# Antibody mutations against a Fusarium Nudix hydrolase

The target is a Nudix hydrolase domain-containing protein from the Fusarium incarnatum-equiseti species complex.

Target sequence: MILSTTLFTTVSTLMILQVLSGLRKRRVLKRYRSSHSSSAMNFLQMSNTVALDYARNILFKKVDKITVGAAILHKSKRSILMLKRAAHETYYPNVFELPGGKIDGAEKIHDAIVREVKEETGLTVTKVIASSEPFTYFTEKTVDEKIILRTTLQLSYVVEVKEDGDGFVVDLEEHSEGRWVEADEADGVVMAGEMKNLVLQALQME

Starting antibody Fv, with VH and VL each numbered sequentially: VH: QVQLQESGPGLVKPSETLSLTCTVSGYSISSPVLWNWIRQPFGKGLEWMGYIEPLGLTNFNPSLKNRVTISRDTSKNQFSLKLSSVTAADTAVYYCARFDSFSQLQYWGQGTTVTVSS VL: DIQMTQSPSSLSASVGDRVTITCRASQDIDGSLNWYQQKPGKAPKLLIYYASDLQSGVPSRFSGSGSGTDYTFTISSLQPEDIATYFCQQFYIIPLTFGGGTKLEIK

Folding the sequences together gives this model.
Amino acid sequence: MILSTTLFTTVSTLMILQVLSGLRKRRVLKRYRSSHSSSAMNFLQMSNTVALDYARNILFKKVDKITVGAAILHKSKRSILMLKRAAHETYYPNVFELPGGKIDGAEKIHDAIVREVKEETGLTVTKVIASSEPFTYFTEKTVDEKIILRTTLQLSYVVEVKEDGDGFVVDLEEHSEGRWVEADEADGVVMAGEMKNLVLQALQME
Amino acid sequence: QVQLQESGPGLVKPSETLSLTCTVSGYSISSPVLWNWIRQPFGKGLEWMGYIEPLGLTNFNPSLKNRVTISRDTSKNQFSLKLSSVTAADTAVYYCARFDSFSQLQYWGQGTTVTVSS
Amino acid sequence: DIQMTQSPSSLSASVGDRVTITCRASQDIDGSLNWYQQKPGKAPKLLIYYASDLQSGVPSRFSGSGSGTDYTFTISSLQPEDIATYFCQQFYIIPLTFGGGTKLEIK
């Protein structure tokens, strides 16, 4: 009921916005936003194209690109799996981050999370259990020696995996190692503040 | 509440290096926003000097001919500007500013005047 | 670099007048344009972002429009507190660039 109602309302709002203009469209958007959550959970069943339209028309944001991140909870201890960036990385080599990446082709956001976790760690996602508030940041795209400023929407999720133990397999193309990070270790890891907040919140959920 | 405050010498001799620091309170410098330096010569327009992004990468205005460096000190929640080989043309009000990704929220320091004079 | 040509450079109008300021980019900037108000001795204040979106707390007499290379800023009924210099600024391509400004005075 609640999930179906939310999805139906979102699609109906997008359809209405296509026929409205000017001040009427702005009033509908303002009313809709005040009554709806900005939760990243709303994105899970969306393709990249639908998610971009939702971000622009429902969240009132310019978004050029979407990326996902996955906080993988260890089943038996209070820790999150983080991956160390490879030494050959141009930006922040040897720094730990969450598994994640871009949305491929026509896949849904949920499927992108499952795929990225499998590719980067060998682990099998069974459930998405929580999300952080979506946030945006600038990214740079170089075209013909000019830097175009792009806006990226980060969607981050707490996930459970099928596997019970400490085992994982790091894809060595992008990362050099993985580590289960506990809460008292998280303050010593360099990461963006919003990502650190997600990690700390996930470690308190159990 | 987010606040930005510029500090540094108000007088710099020609050919020396101008050095300013922006102290940020109420928000982490490591957050995914752009940390900018912008200047304004008296009675003139605004000139973007450059920014440092959350992971430490920088972009500078090429009009400044590689005289500009922006750095950060995350332990003090500060970011800094160095402008080398200054001349009278570098006399301006200098602002530090946070630009959020959607350009919907912006926070500016109050500005600090730097005069380049013998 | 994207040059932002702003006109007029100065403008004198009466309270209640409609004021229009224009900004032209040297290339298409896809609506990636801000409008700022700056009062003497103060930092610029963002009024309008993405060409037409009003910043929270900004009076509805301020508006923006345009696309591609041509952008317009309008004050529908000038108030005494609107005395300021107004700037446009593009954020499509680095370096970020500002218009030369329009100094607005009351007759």
């Amino acid at each position: 009921m609640i999930l179906s109602t939310t999805l139906f309302t979102t699609v109906s709002t997008l359809m209405i916005l296509q026929v409205l203009s000017g001040l009427r469209k702005r009033r509908v958007l303002k009313r809709y936003r005040s009554s709806h959550s900005s939760s990243a959970m709303n994105f899970l069943q969306m393709s990249n194209t639908v998610a971009l339209d939702y971000a622009r028309n429902i969240l009132f944001k310019k978004v050029d690109k979407i990326t996902v991140g996955a906080a993988i909870l260890h089943k038996s201890k209070r820790s999150i799996l983080m991956l160390k960036r490879a030494a050959h990385e141009t930006y922040y080599p040897n720094v730990f981050e969450l598994p994640g990446g871009k949305i491929d082709g026509a896949e849904k956001i949920h499927d992108a999370i499952v795929r990225e976790v499998k590719e980067e760690t060998g682990l099998t996602v069974t459930k998405v259990i929580a999300s952080s508030e979506p946030f945006t940041y600038f990214t740079e795209k170089t075209v013909d020696e000019k830097i175009i400023l792009r806006t990226t929407l980060q969607l981050s999720y707490v996930v459970e995996v099928k596997e019970d133990g400490d085992g994982f397999v790091v894809d060595l193309e992008e990362h050099s190692e993985g580590r289960w990070v506990e809460a008292d270790e998280a303050d010593g890891v360099v990461m963006a503040g919003e990502m650190k907040n997600l990690v700390l919140q996930a470690l308190q959920m159990e | 509440q987010v606040q930005l405050q510029e500090s540094g010498p108000g007088l710099v001799k020609p050919s020396e290096t101008l050095s300013l620091t922006c102290t940020v309170s109420g928000y982490s410098i490591s957050s995914p926003v752009l940390w900018n330096w912008i200047r304004q010569p008296f009675g003139k327009g605004l000139e973007w000097m450059g920014y440092i992004e959350p992971l430490g990468l920088t972009n500078f205005n090429p009009s400044l001919k590689n005289r500009v460096t922006i750095s950060r000190d995350t332990s003090k929640n500060q970011f800094s500007l160095k402008l080398s080989s200054v001349t009278a043309a570098d006399t301006a009000v200098y602002y530090c500013a946070r630009f959020d990704s959607f350009s919907q929220l912006q926070y500016w320091g109050q500005g600090t005047t730097v005069t380049v004079s013998s | 670099d994207i040059q932002m040509t702003q006109s007029p450079s100065s403008l004198s109008a009466s309270v209640g007048d409609r004021v229009t300021i224009t900004c032209r980019a040297s290339q298409d900037i896809d609506g990636s344009l801000n409008w700022y108000q700056q009062k003497p001795g103060k930092a610029p204040k963002l009024l309008i972002y993405y060409a037409s979106d009003l910043q929270s707390g900004v009076p509805s007499r301020f508006s923006g429009s345009g696309s591609g290379t041509d952008y317009t800023f309008t004050i529908s009924s000038l108030q005494p507190e609107d005395i300021a210099t107004y700037f446009c600024q593009q954020f499509y391509i680095i370096p970020l660039t500002f218009g030369g400004g329009t100094k607005l005075e009351i007759k």

All structures and binding effects here are model predictions, and experiments could show something different.

## Threonine in place of VH Ser30, glutamate in place of VH Phe102

Does this pair weaken or strengthen predicted binding? It strengthens it greatly and becomes the running best.

VH Phe102 lies against target Phe60, Lys61 and Lys62. Glutamate keeps the Lys61 contact and hydrogen-bonds to the target's Thr136 backbone, and its charge plausibly suits the lysines. VH Thr30, like serine, only grazes the target. Neither mutation can claim the gain alone.

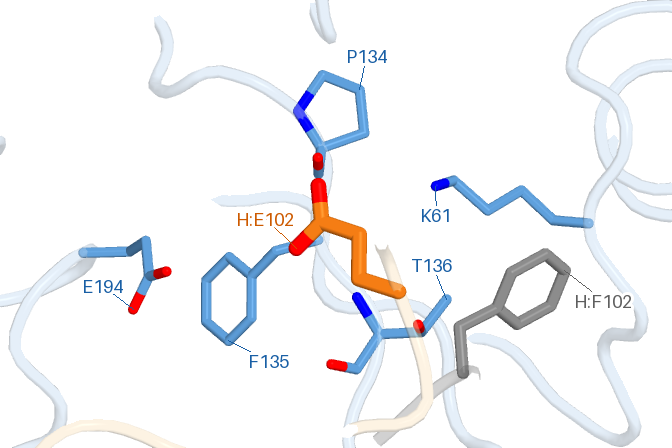
Glutamate (orange) in place of VH Phe102 (gray, old binder overlaid on the new pose), near target Lys61 and Thr136 (blue). Throughout, dashed lines are the polar contacts of just the one model drawn; the text follows the consensus of the predictions, so the two can differ.

## Glutamate in place of VH Tyr51, alanine in place of VH Leu55, aspartate in place of VH Ser101

If the running best acquires these, which way does predicted binding move? Sharply downward.

In the running best, VH Tyr51 hydrogen-bonds to target Glu140, VH Leu55 touches target Tyr92 and Val190, and VH Ser101 hydrogen-bonds to target Thr136 and Tyr137. The mutant has no reliable pose, so repulsion from Glu140 is only one possible cause.

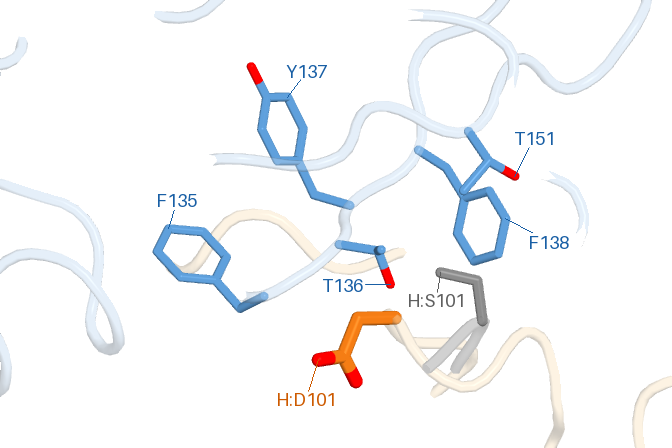
Aspartate in place of VH Ser101, with target Thr136, Tyr137 and Phe138.

## Phenylalanine in place of VH Tyr51 and VL Tyr50, glutamate in place of VH Ser101

Is this mutant expected to keep, gain or lose binding? It is likely to lose a great deal.

Again no dependable pose emerges. VH Tyr51 loses the hydroxyl that can bond to target Glu140, and glutamate may crowd the serine's site. VL Tyr50, against target Lys62, keeps its ring.

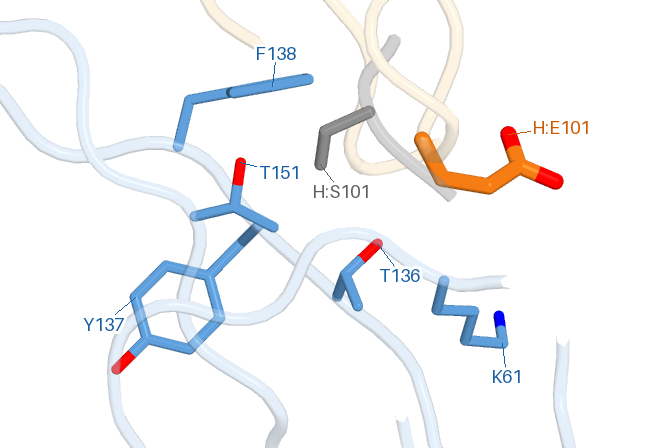
Glutamate in place of VH Ser101, with target Lys61, Thr136 and Phe138.

## Threonine in place of VL Ile94

Does this weaken or strengthen modelled binding? It weakens it.

Both residues pair backbones with target Ile147 and touch its side chain and Leu149. Threonine adds a hydrogen bond, but these greasy neighbours probably prefer isoleucine.

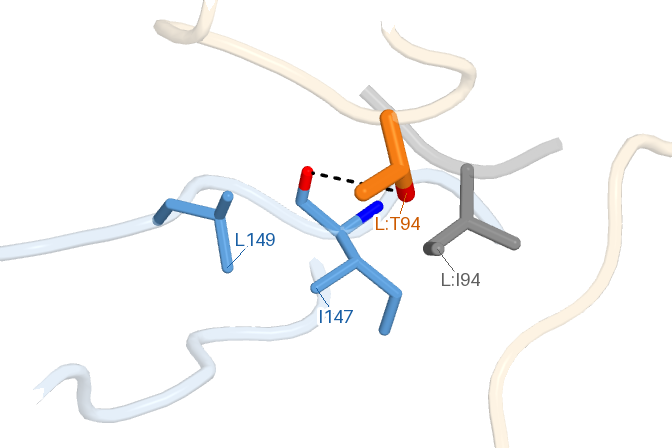
Threonine in place of VL Ile94, with target Ile147 and Leu149.

## Glutamate in place of VH Asn59, tyrosine in place of VH Glu102, valine in place of VL Tyr92

With these added, where does predicted binding go? Downward.

VH Glu59 trades a hydrogen bond to target Glu140 for a like charge beside it. VH Tyr102 loses contact with target Lys61, and VL Val92 with target Ile148. Any of these could contribute.

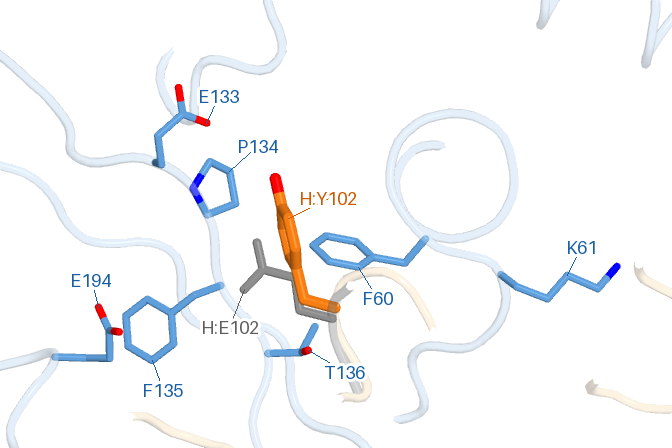
Tyrosine in place of VH Glu102, with target Lys61 and Thr136.

## Leucine in place of VH Glu102

Should we expect this mutant to keep, gain or lose binding? Probably to lose some.

Leucine rests against target Leu59, Lys61 and Thr136, with a backbone hydrogen bond to Thr136. Broader packing apparently cannot replace a negative charge near Lys61.

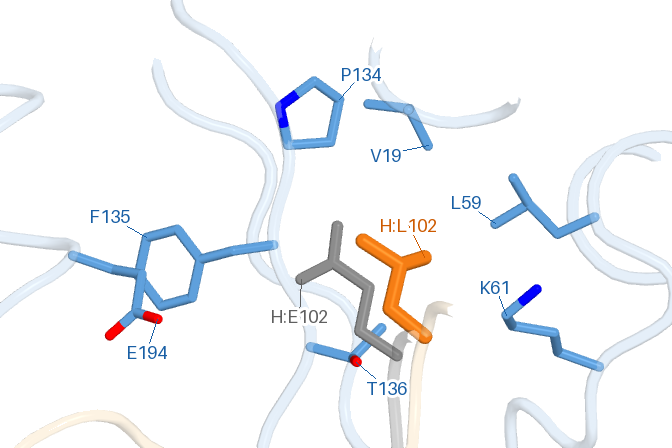
Leucine in place of VH Glu102, with target Leu59, Lys61 and Thr136.

## Lysine in place of VL Phe91, serine in place of VL Tyr92

Do these weaken or strengthen computed binding? They weaken it severely.

The original rings cover target Phe138 and Ile148, respectively. The mutant cannot be placed with confidence, perhaps because charged and small polar side chains suit that hydrophobic surface poorly.

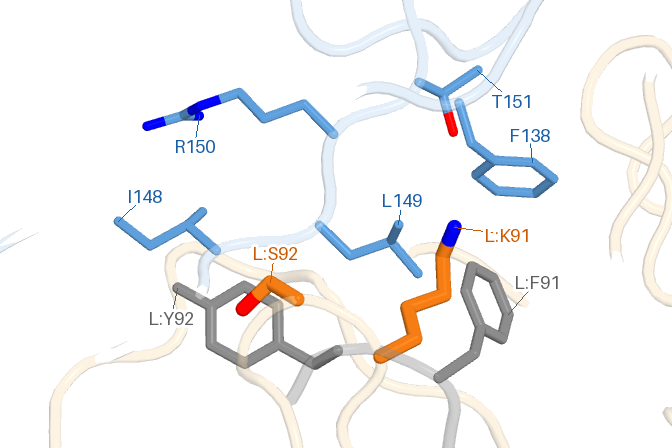
Lysine in place of VL Phe91 and serine in place of VL Tyr92, with target Phe138 and Ile148.

## Methionine in place of VH Pro32

If the running best takes this mutation, how does predicted binding move? Upward, and the mutation is carried forward.

Methionine retains proline's contacts with target Phe135, Tyr137, Ala192 and Glu194, and adds a backbone hydrogen bond to Glu194. Proline lacks a backbone NH to donate, which may explain the difference.

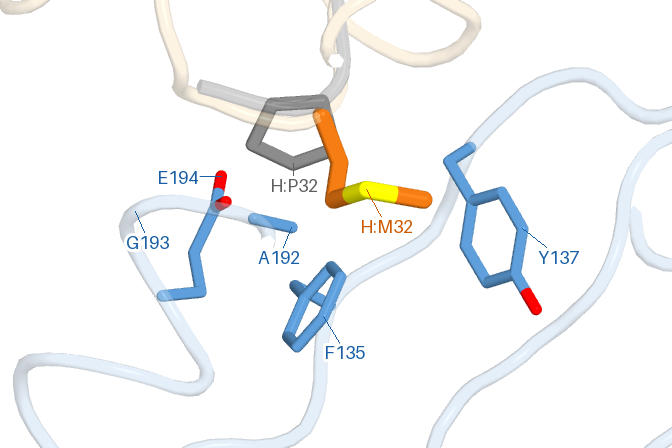
Methionine in place of VH Pro32, with target Phe135, Tyr137 and Glu194.

## Leucine in place of VH Glu53, valine in place of VH Pro54, tryptophan in place of VL Tyr92

Is this mutant predicted to keep, gain or lose binding? It likely loses some.

VH Leu53 gives up a hydrogen bond to target Tyr92, while VH Val54 gains packing against that residue and target Ala192. VL Trp92 preserves tyrosine's contacts. The lost bond may matter, but it is not tested alone.

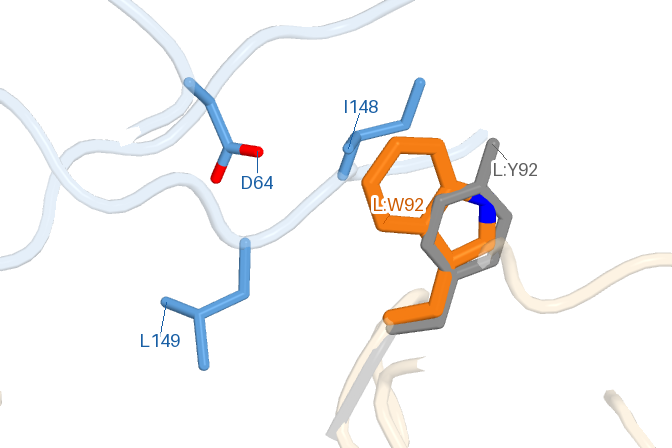
Tryptophan in place of VL Tyr92, with target Ile148 and Leu149.

## Asparagine in place of VH Glu53, arginine in place of VH Asn59

Does this pair weaken or strengthen predicted binding? Neither; it holds about steady, and the running best stands.

VH Arg59 turns the hydrogen bond with target Glu140 into a salt bridge and reaches target Ile147. VH Asn53 loses the bond to target Tyr92. The effects may cancel.

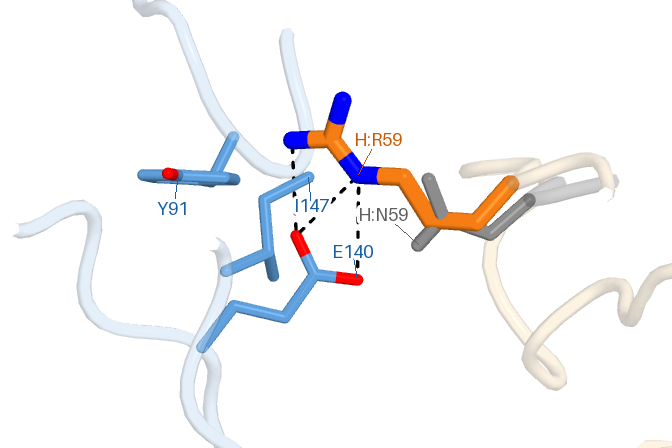
Arginine in place of VH Asn59, with target Glu140 and Ile147.

## Glutamate in place of VL Ile94

With this mutation, where would modelled binding head? Most likely downward.

Contacts with target Ile147 and Leu149 survive, but a negative charge now sits near target Glu140. As with threonine, polarity seems unwelcome here.

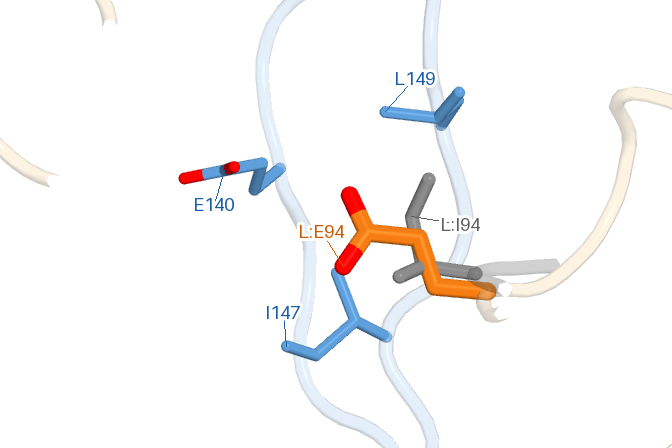
Glutamate in place of VL Ile94, with target Glu140, Ile147 and Leu149.

## Tyrosine in place of VH Pro54, arginine in place of VH Asn59, leucine in place of VH Phe99

Is this mutant expected to keep, gain or lose binding? It is likely to gain, and becomes the running best.

VH Arg59 again forms a salt bridge with target Glu140, this time with VH Glu53 retained. VH Tyr54 settles against target Ala192, whereas proline only brushes target Tyr92. VH Leu99 keeps contact with target Phe138 but not Leu149. The credit belongs to the combination.

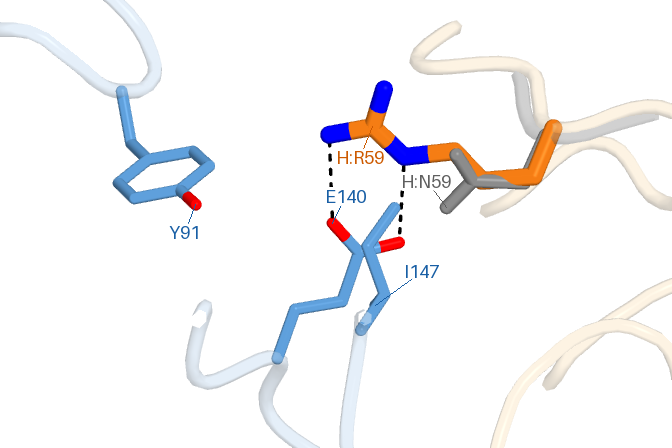
Arginine in place of VH Asn59, with target Tyr91, Glu140 and Ile147.

## Arginine in place of VH Tyr51, valine in place of VH Leu55 and VL Leu96

Do these weaken or strengthen predicted binding? They weaken it greatly.

VH Arg51 forms a salt bridge with target Glu140, but VH Val55 loses target Val190, and VL Val96 loses a faint contact with target Leu149. These contacts hardly explain so large a drop, though placing another arginine near VH Arg59 may be costly.

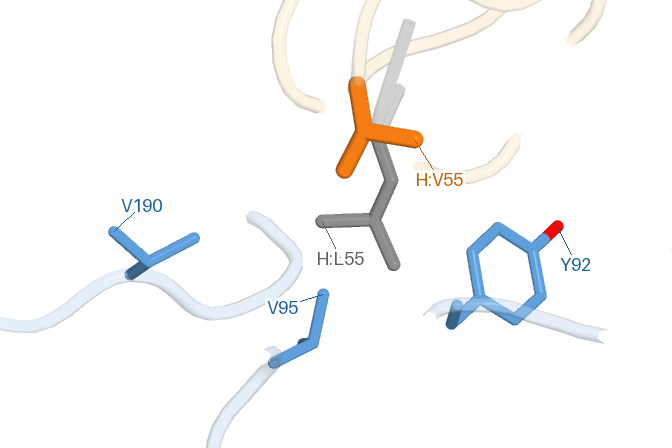
Valine in place of VH Leu55, with target Tyr92 and Val190.

## Valine in place of VL Ile93

If the running best acquires this, where does computed binding move? Probably nowhere, and the mutation is not kept.

Isoleucine lies against target Lys146 and Ile148, which the shorter valine only skims. That packing seems to contribute little.

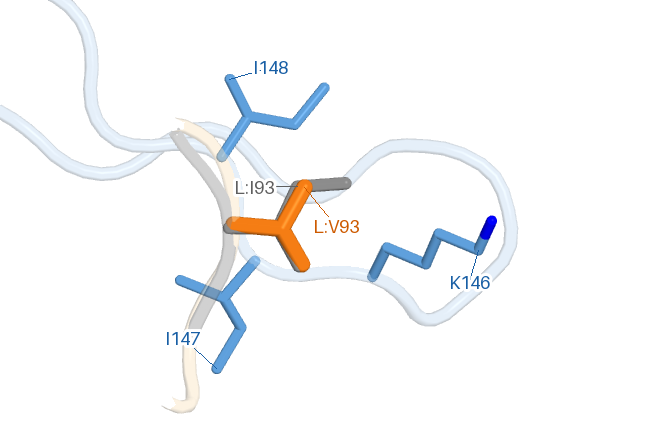
Valine in place of VL Ile93, with target Lys146 and Ile148.

## Arginine in place of VH Ser101, asparagine in place of VL Asp30, aspartate in place of VL Leu96

Should this mutant be expected to keep, gain or lose binding? Most likely it loses heavily.

The pose shifts. VH Arg101 abandons serine's hydrogen bonds and touches target Leu149 instead. VL Asn30 loses the salt bridge to target Lys62, and VL Asp96 makes no lasting contact. The blame cannot be apportioned.

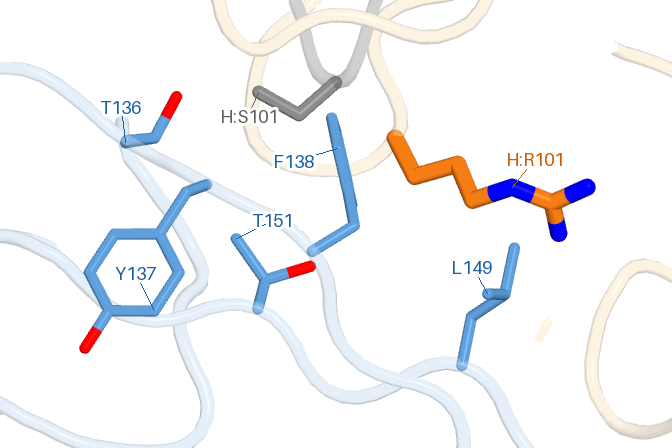
Arginine in place of VH Ser101, with target Thr136, Phe138 and Leu149.

## What the target wants

The best design overall carries VH Thr30, Met32, Tyr54, Arg59, Leu99 and Glu102. It is predicted to bind far better than the starting antibody, with a confidently modelled interface.

Final sequence: VH: QVQLQESGPGLVKPSETLSLTCTVSGYSITSMVLWNWIRQPFGKGLEWMGYIEYLGLTRFNPSLKNRVTISRDTSKNQFSLKLSSVTAADTAVYYCARLDSESQLQYWGQGTTVTVSS VL: DIQMTQSPSSLSASVGDRVTITCRASQDIDGSLNWYQQKPGKAPKLLIYYASDLQSGVPSRFSGSGSGTDYTFTISSLQPEDIATYFCQQFYIIPLTFGGGTKLEIK

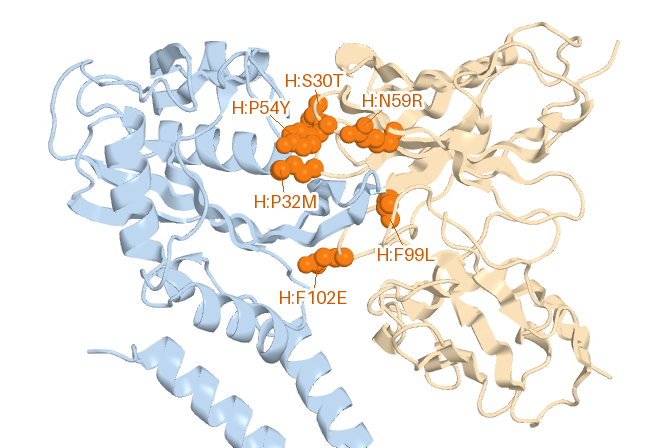
The final complex, with target in pale blue, binder in pale orange and mutated side chains as orange spheres.

The clearest predictions, from single mutations, favor methionine at VH 32 against target Phe135 and Tyr137, glutamate at VH 102 beside target Lys61, and hydrophobic isoleucine at VL 94 against target Ile147 and Leu149. VL 93 tolerates valine.

Combined mutations suggest keeping small, polar VH Ser101 at target Thr136, VH Tyr51 and Arg59 at target Glu140, and VH Glu53 and Leu55 at target Tyr92. They also favor aromatic rings at VL 91 and 92 over target Phe138 and Ile148, and VL Asp30 beside target Lys62.

The predictions disfavor new acidic residues near target Glu140, polar side chains at VL 94, and larger, charged ones at VH 101. An added hydrogen bond or salt bridge does not by itself ensure better predicted binding.